A tryptophan on a strand of the target, with acidic side chains nearby and a proline-bearing loop across the site, gives this surface its character: one aromatic face, plenty of negative charge and a stretch of accessible backbone. The target is the bacterial divalent-cation tolerance protein CutA, and the binder is a nanobody. Every structure and every verdict on binding here is computed; none comes from an experiment.

Target sequence: MAKGHGEILILTTIAHTETATDFIKGLVEKRLAACVTRLPGAHSLYHWESNELTDDPELVLLIKSHHSRLAEIEKYFEDEHPYTVPELLVFDIDHIGDAYRGWLMKEIGL
Starting binder sequence: QVQLQQSGGGLVQAGGSLRLSCAASGRGARKLPIGWFRQAPGKEREFVGGIRGLRGGATYADSVRGRFTISRDDAKATVYLQMNSLKPEDTAVYYCATYIGHTTSLKESLFNIWGQGTQVTVSS

A model of the two together, with the target as the first chain:
């Protein structure tokens, strides 16, 4: 296992729709992400304007990529993520397995 | 900054058709979830139908299902409400609405940005 060097994990959420499939597919096809893992069964709870609690079912997406693709990913979110205020939470990968790092970098053309 | 400009509407005989337009402007206008609502005199405003954000599907209230169709022209950031087989009971002021948020749900409580309203009158 090696210390990370710009590899990132991005967390976002997205509604369970046909749009989610297209969004995920585009990330991988454009080589913006090496892999996107979808996690079903999530619910997001939050306050809306009147302090009313809102509970929405969502898909959690884990996007594996590199900082060098982040500007393009931000643009992709702006253009293709169905939400007007999408979650784009970027986590630096502190340590990564050597074989997985090699594969990840190759898949995003780095 | 997000604004909705409505157009269309007017007077039509029962059985006729009208198309309403809701043109969005501002950041993210092409991705906005758009809901259509109507309010008849003396009644509460009610949901008619809506379309989720970018490439999202449409949903309709039971009272209009099969008669009304919602479509989107993404290039123009415009959503249309095609109303066919109109009945006198469809007479109302029609509003399109949206919100800025981290969802594309068509839950009525989320809509907080409103168009100016368009009168639709269906004569018997």
């Amino acid at each position: 296992m090696a210390k990370g060097h710009g590899e990132i994990l991005i967390l976002t959420t997205i509604a369970h729709t046909e749009t989610a499939t297209d969004f995920i597919k585009g990330l991988v096809e454009k080589r913006l992400a090496a892999c996107v893992t979808r996690l079903p069964g999530a619910h997001s709870l939050y306050h809306w304007e009147s302090n009313e609690l809102t509970d929405d079912p969502e898909l959690v997406l884990l996007i594996k990529s590199h900082h060098s693709r982040l500007a393009e990913i931000e643009k992709y979110f702006e253009d293709e993520h169905p939400y007007t205020v999408p979650e784009l939470l970027v986590f630096d990968i502190d340590h990564i397995g050597d074989a997985y790092r090699g594969w990840l970098m190759k898949e995003i053309g780095l | 900054q997000v604004q909705l400009q409505q157009s269309g509407g007017g007077l039509v005989q029962a059985g006729g058709s009208l198309r309403l337009s809701c043109a969005a402007s501002g950041r993210g206008a092409r991705k906005l979830p758009i809901g259509w609502f109507r309010q008849a005199p003396g009644k509460e405003r009610e949901f008619v139908g809506g379309i989720r954000g970018l490439r999202g599907g449409a949903t309709y209230a039971d009272s209009v299902r099969g008669r009304f169709t919602i479509s989107r022209d993404d290039a123009k950031a415009t959503v249309y409400l095609q109303m066919n087989s109109l009945k006198p009971e469809d007479t109302a002021v029609y509003y399109c609405a949206t919100y800025i948020g981290h969802t594309t749900s068509l839950k009525e409580s989320l809509f907080n940005i409103w168009g100016q309203g368009t009168q639709v009158t269906v004569s018997s």

Residues are numbered sequentially along each chain. The tryptophan is target Trp48, and the loop runs from His81 to Val85. In the starting model, binder Tyr99 and Leu110 pack on Trp48, Lys31 bonds to backbone around the loop, and Arg55 forms a salt bridge with target Glu80. Each variant below is compared with the best design so far.

What does L54N do in CDR2 of the binder?
Prediction: the variant is expected to bind about as well as the start, which stays the best design so far. Leu54 packs on target Glu80. Asn54 instead bonds through its side chain to the backbone of Glu80 and through its own backbone to Thr19, and it touches Pro82. New polar contacts probably make up for the lost nonpolar packing.

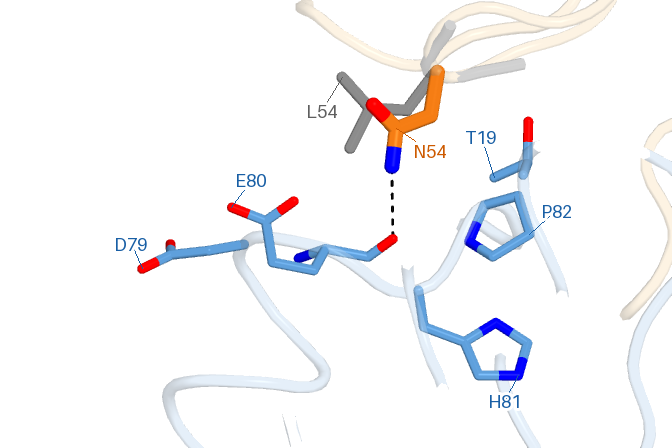
L54N, with the old side chain in gray, the new one in orange and target residues Thr19, Asp79, Glu80, His81 and Pro82 in blue. Only one of the repeated predictions is pictured each time, with dashes for its possible hydrogen bonds; only those that persist from model to model count as bonds in the text.

What follows from L32F + G56M, one substitution in CDR1 and one in CDR2?
Prediction: the pair is expected to reduce affinity, so the starting design is kept. Leu32 only grazes target Thr84 and Gly56 only grazes Thr19. The model finds no reliable placement for either new side chain, so the contacts do not explain the drop.

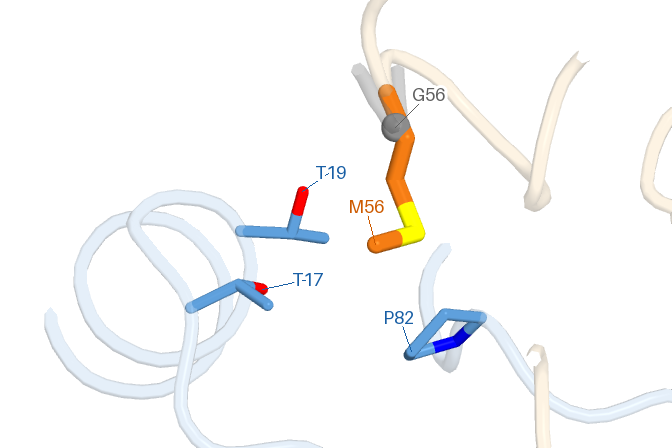
G56M, shown with target residues Thr17, Thr19 and Pro82.

How does the design respond to L54V + L110D, in CDR2 and CDR3?
Prediction: this variant is expected to be a weaker binder, and the start remains the best design so far. Leu54 packs on target Glu80, while Leu110 packs on Trp48 and bonds to it through backbone. Neither replacement is placed with confidence. A charged Asp is probably a poor substitute for a nonpolar side chain against Trp48, though the share of each substitution is unknown.

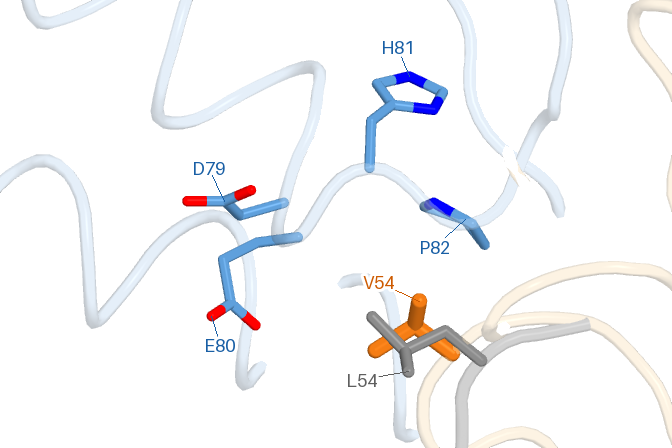
L54V, shown with target residues Asp79, Glu80, His81 and Pro82.

What if CDR1 and CDR3 change together, as G28Y + T103I?
Prediction: affinity is expected to be about the same, and the starting design is not replaced. Tyr28 packs on target Thr84, which Gly28 merely brushes, and Ile103 packs on Asp56, Glu58 and Tyr83, where Thr103 has only light contact. Meanwhile binder Ile100 loses its packing on Thr84, which may offset part of the gain.

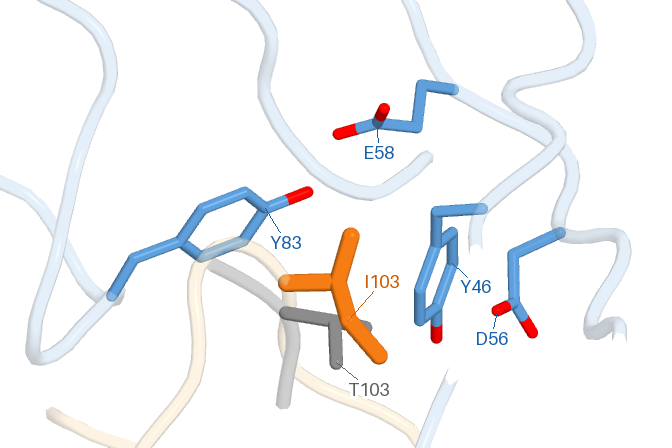
T103I, shown with target residues Tyr46, Asp56, Glu58 and Tyr83.

What does G101L + L110W do within CDR3?
Prediction: the pair is expected to reduce affinity; the start stays in place. Gly101 uses its backbone to bond with target Thr84 and Val85, and Leu110 packs on Trp48. The model is unsure where both new side chains go. Added bulk at either position may be hard to fit, but the two effects cannot be separated.

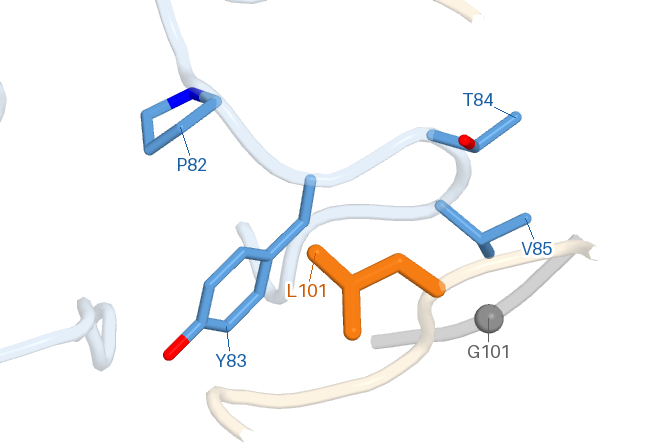
G101L, shown with target residues Pro82, Tyr83, Thr84 and Val85.

How does S109D, also in CDR3, compare?
Prediction: the variant is expected to bind about equally well, so nothing is carried forward. Ser109 bonds to target Trp48 through its backbone, and Asp109 does the same. Because the contact does not depend on the side chain, the swap plausibly matters little.

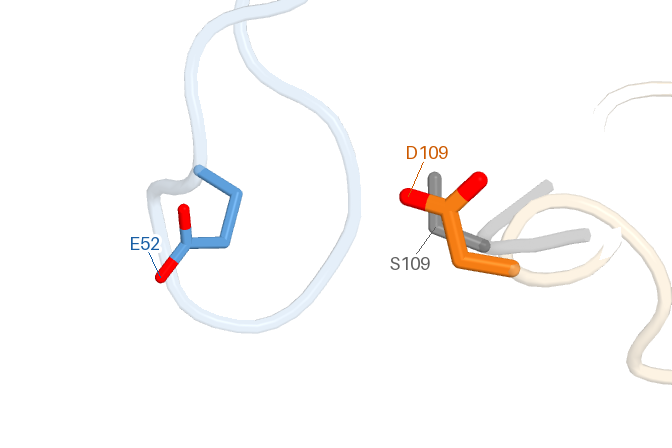
S109D, shown with target residue Glu52.

What happens with G28L + R55K, in CDR1 and CDR2?
Prediction: this variant is expected to be a stronger binder, and it becomes the best design so far. Leu28 packs on target Thr84, which Gly28 barely reaches. Lys55 keeps the backbone bond to Thr19 but lacks Arg55's salt bridge with Glu80. Elsewhere, binder Arg52 now packs on Thr17 and Leu54 on Pro82. The added packing may outweigh the missing salt bridge, but neither substitution can claim the gain alone.

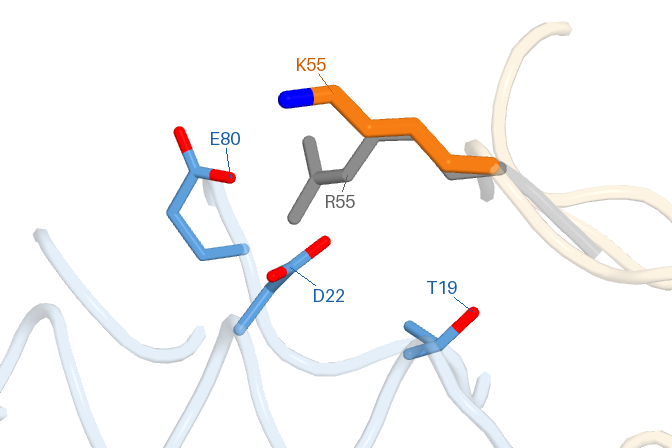
R55K, shown with target residues Thr19, Asp22 and Glu80.

What does K31R + G101H do, in CDR1 and CDR3?
Prediction: the pair is expected to reduce affinity greatly, so the best design so far is unchanged. Lys31 bonds through its side chain to the backbone of target Phe77, Glu78, His81 and Tyr83, while Gly101 makes backbone bonds to Thr84 and Val85. Neither new residue has a dependable position in the model. Arg keeps the positive charge but is larger than Lys, so charge alone may not be enough here.

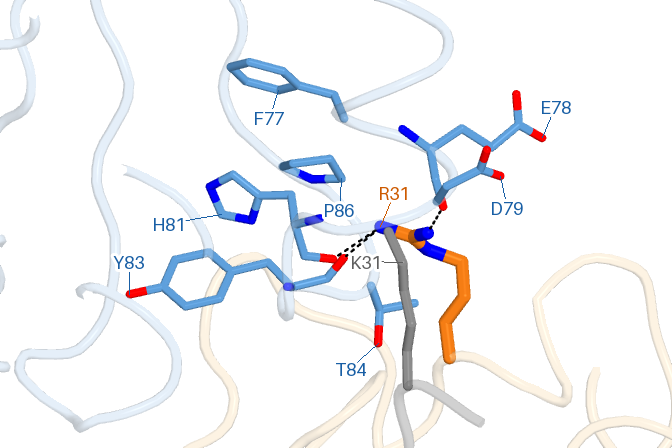
K31R, shown with target residues Phe77, Glu78, Asp79, His81, Tyr83, Thr84 and Pro86.

How does Y99R in CDR3 fare?
Prediction: the variant is expected to be a far weaker binder and is dropped. Tyr99 packs on target Trp48; Arg99 has no trustworthy placement. Losing an aromatic partner for Trp48 is a likely reason, as this substitution stands alone.

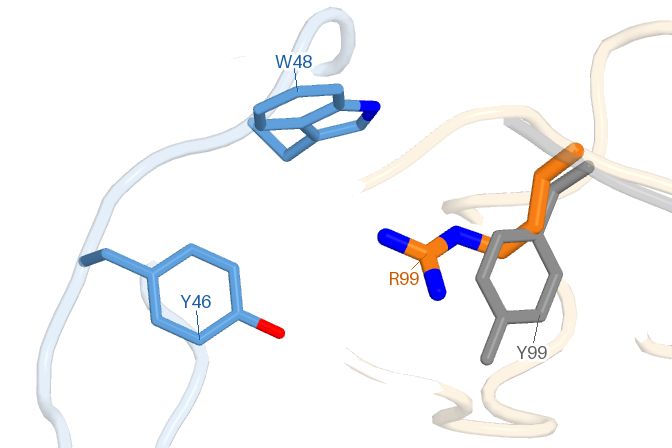
Y99R, shown with target residues Tyr46 and Trp48.

What does L54A do in CDR2?
Prediction: it is expected to reduce affinity, and Leu54 stays. Leu54 packs on target Glu80 and Pro82, whereas Ala54 only skims Thr19 and Pro82. Binder Lys55 gains a salt bridge with Glu80 and Ser109 a bond to Glu52, yet these do not rescue the variant. Ala is probably too small to replace the packing of Leu.

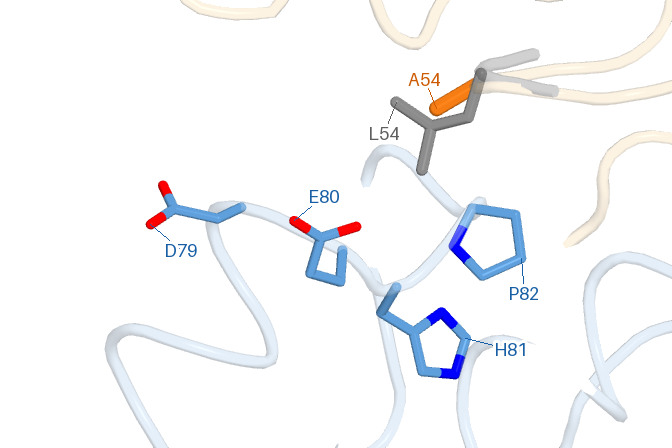
L54A, shown with target residues Asp79, Glu80, His81 and Pro82.

What follows from L28P + L32Y in CDR1?
Prediction: this variant is expected to be a weaker binder, so both leucines remain. Leu28 packs on target Thr84, but Pro28 has no lasting contact. Tyr32 does pack on Thr84, while binder Ile100 lets go of that residue and Arg52 of Thr17. The new aromatic contact seems not to repay those losses.

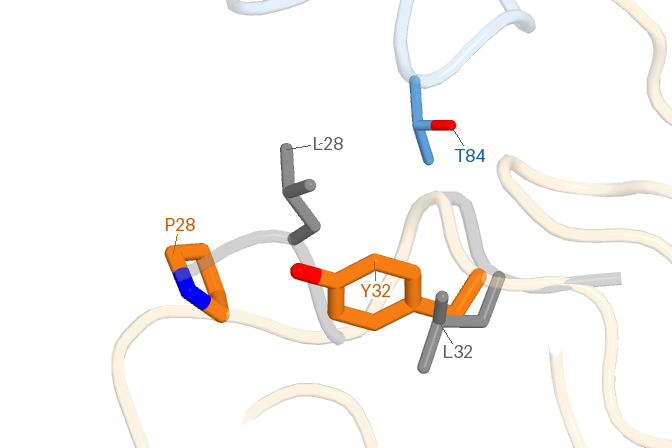
L28P + L32Y, shown with target residue Thr84.

How does the design take R30Y + L110D, in CDR1 and CDR3?
Prediction: the pair is expected to reduce affinity and is not kept. The side chain of Arg30 bonds to the backbone of target Asp79, and Leu110 packs on Trp48. Both replacements are poorly defined in the model. Putting a charge where Leu110 meets an aromatic ring may contribute, but R30Y cannot be judged from this pair.

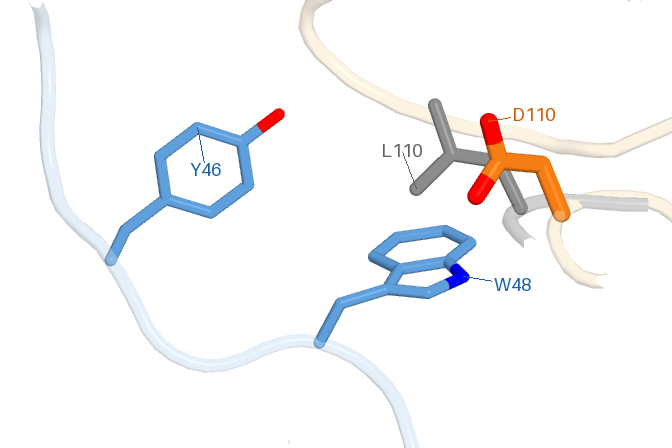
L110D, shown with target residues Tyr46 and Trp48.

What does H102M change in CDR3?
Prediction: it is expected to enhance affinity, and the variant becomes the best design so far. Both His102 and Met102 pack on target Tyr46 and Val85. Met is nonpolar, which probably suits this packing better. Binder Arg27 also gains a salt bridge with Glu78, although Lys31 loses its packing on Thr84 and Arg52 its packing on Thr17.

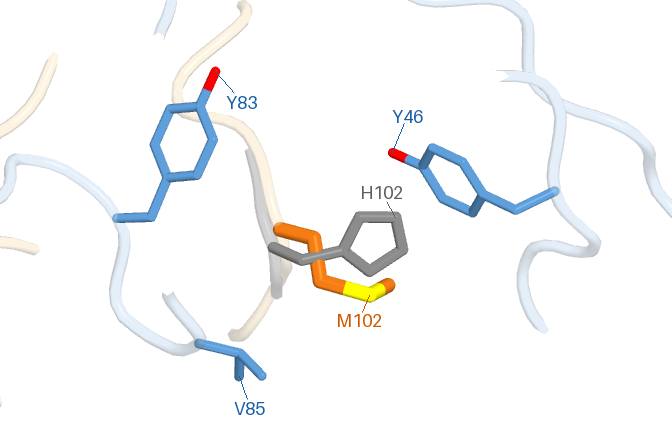
H102M, shown with target residues Tyr46, Tyr83 and Val85.

What happens with R30Y + T104D, in CDR1 and CDR3?
Prediction: this variant is expected to be a far stronger binder and becomes the best design so far. The side chain of Tyr30 bonds to the backbone of target Glu78, where Arg30 bonds to that of Asp79. Asp104 packs on Tyr83, as Thr104 does. Binder Lys31 now packs on Tyr83 and Thr84, and Arg52 on Thr17. These extra contacts may help, but they hardly account for so large a gain, and the two substitutions are not separated.

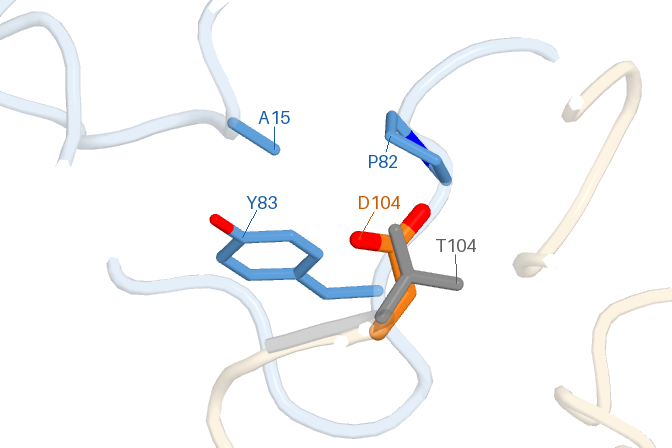
T104D, shown with target residues Ala15, Pro82 and Tyr83.

What does R52A + N112Y do, in CDR2 and CDR3?
Prediction: the pair is expected to reduce affinity greatly, so it is set aside. Arg52 packs on target Thr17, and Ala52 has no stable contact. Asn112 bonds to and packs on Glu49, but Tyr112 packs on Trp48 instead. Binder Lys55 also loses its backbone bond to Thr19. Losing the polar partner for Glu49 may matter, though either substitution could be responsible.

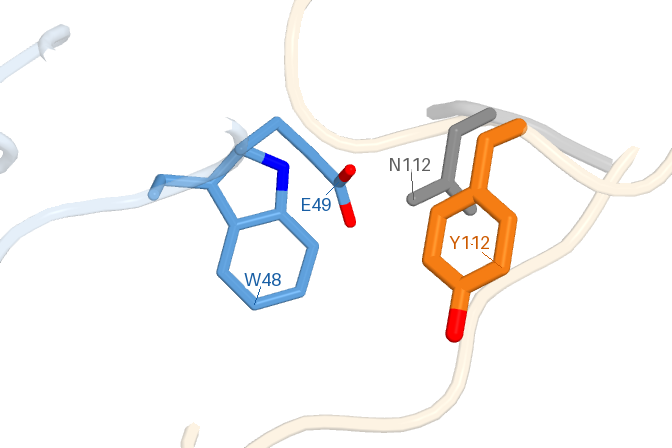
N112Y, shown with target residues Trp48 and Glu49.

How does I100R in CDR3 compare?
Prediction: the variant is expected to be a weaker binder, and Ile100 is retained. Both side chains pack on target Thr84. However, binder Lys31 no longer packs on Tyr83, and Leu54 loses a backbone bond with Pro82. A large charged side chain is probably less suited to this spot than a nonpolar one.

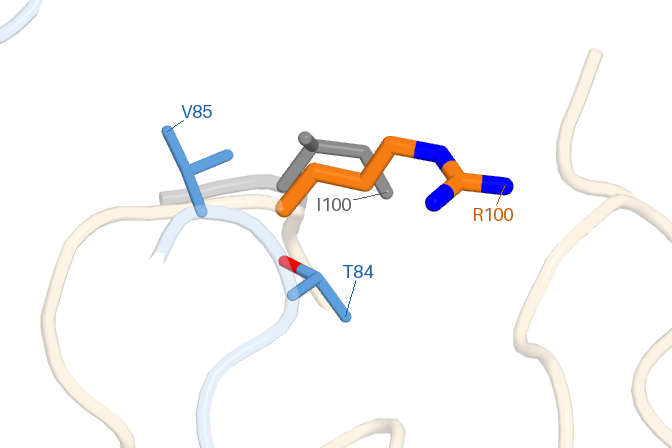
I100R, shown with target residues Thr84 and Val85.

What does D104Y do in CDR3?
Prediction: it is expected to reduce affinity greatly, so Asp104 stays. Asp104 packs on target Tyr83; Tyr104 reaches Ala15, Thr17, Pro82 and Tyr83. Yet binder Lys31 loses its bond to the backbone of Phe77 and its packing on Tyr83. The bulk of Tyr may disturb these neighboring contacts.

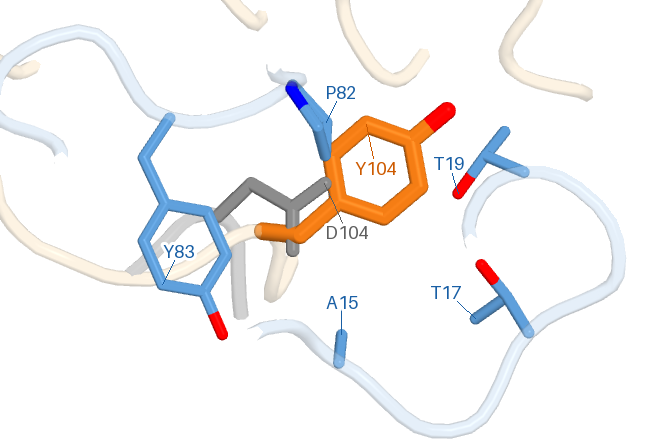
D104Y, shown with target residues Ala15, Thr17, Thr19, Pro82 and Tyr83.

And T103Y, next door in CDR3?
Prediction: this variant is expected to be a far weaker binder and is not carried forward. Thr103 packs on target Asp56, whereas Tyr103 touches Ala15, Asp56, Pro57, Glu58 and Tyr83 and bonds to the backbone of Pro57. Binder Lys31 again loses Phe77 and Tyr83, and Leu54 its backbone bond with Pro82. Here too, bulk may cost more than the new contacts return.

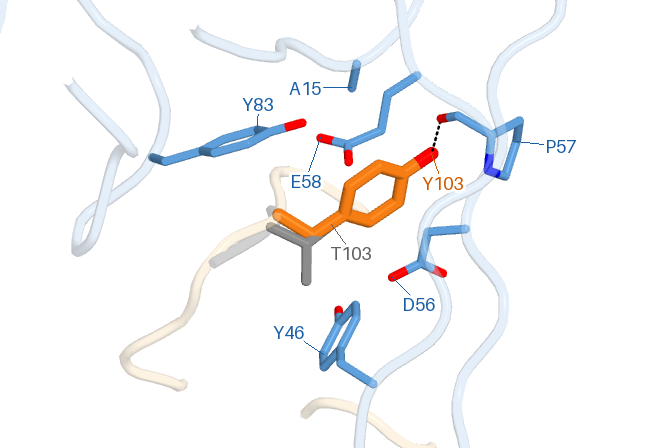
T103Y, shown with target residues Ala15, Tyr46, Asp56, Pro57, Glu58 and Tyr83.

The best design overall is the R30Y + T104D variant, which also carries G28L, R55K and H102M. It is expected to be a far stronger binder than the start.

Final binder sequence: QVQLQQSGGGLVQAGGSLRLSCAASGRLAYKLPIGWFRQAPGKEREFVGGIRGLKGGATYADSVRGRFTISRDDAKATVYLQMNSLKPEDTAVYYCATYIGMTDSLKESLFNIWGQGTQVTVSS

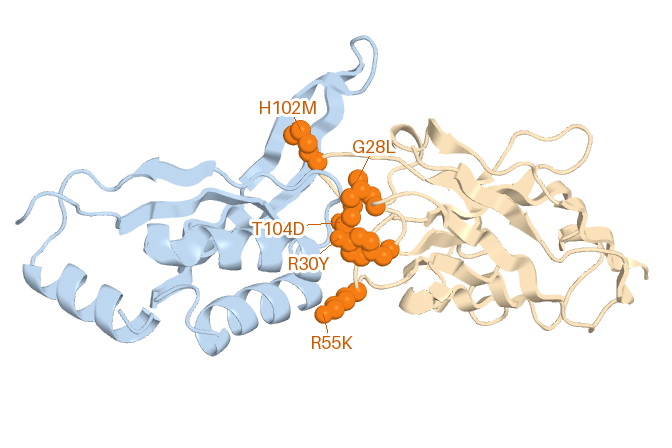
The whole final complex, with the target in pale blue, the binder in pale orange and the side chains that differ from the start as orange spheres.

What does this target want from a binder? The predictions favor an aromatic residue at 99 and a nonpolar one at 110, both facing target Trp48. The case for Tyr99 is direct; that for Leu110 is less so, since every substitution there comes with another. They also favor nonpolar Met at 102, against Tyr46 and Val85, and Ile rather than Arg at 100, near Thr84. At 54, Leu and Asn do about equally well in the starting design, while Ala falls short in a later one.

For the loop and its backbone, the predictions favor keeping Lys31 and Gly101, although their only shared test changes both, and G101L also comes with a partner. Leu28, Tyr30, Lys55 and Asp104 belong to successful pairs, so their separate worth is open. Lys55 and Lys107 form salt bridges with Glu80 and Asp56 in the final model, and Asn112 bonds to Glu49; positive or polar side chains fit this acidic surface.

What the predictions advise against is charge in place of the packing residues at 99 and 100, and Tyr at 103 or 104. Those two tyrosines gain contacts and still fare far worse, so a longer list of contacts is no guarantee of expected affinity.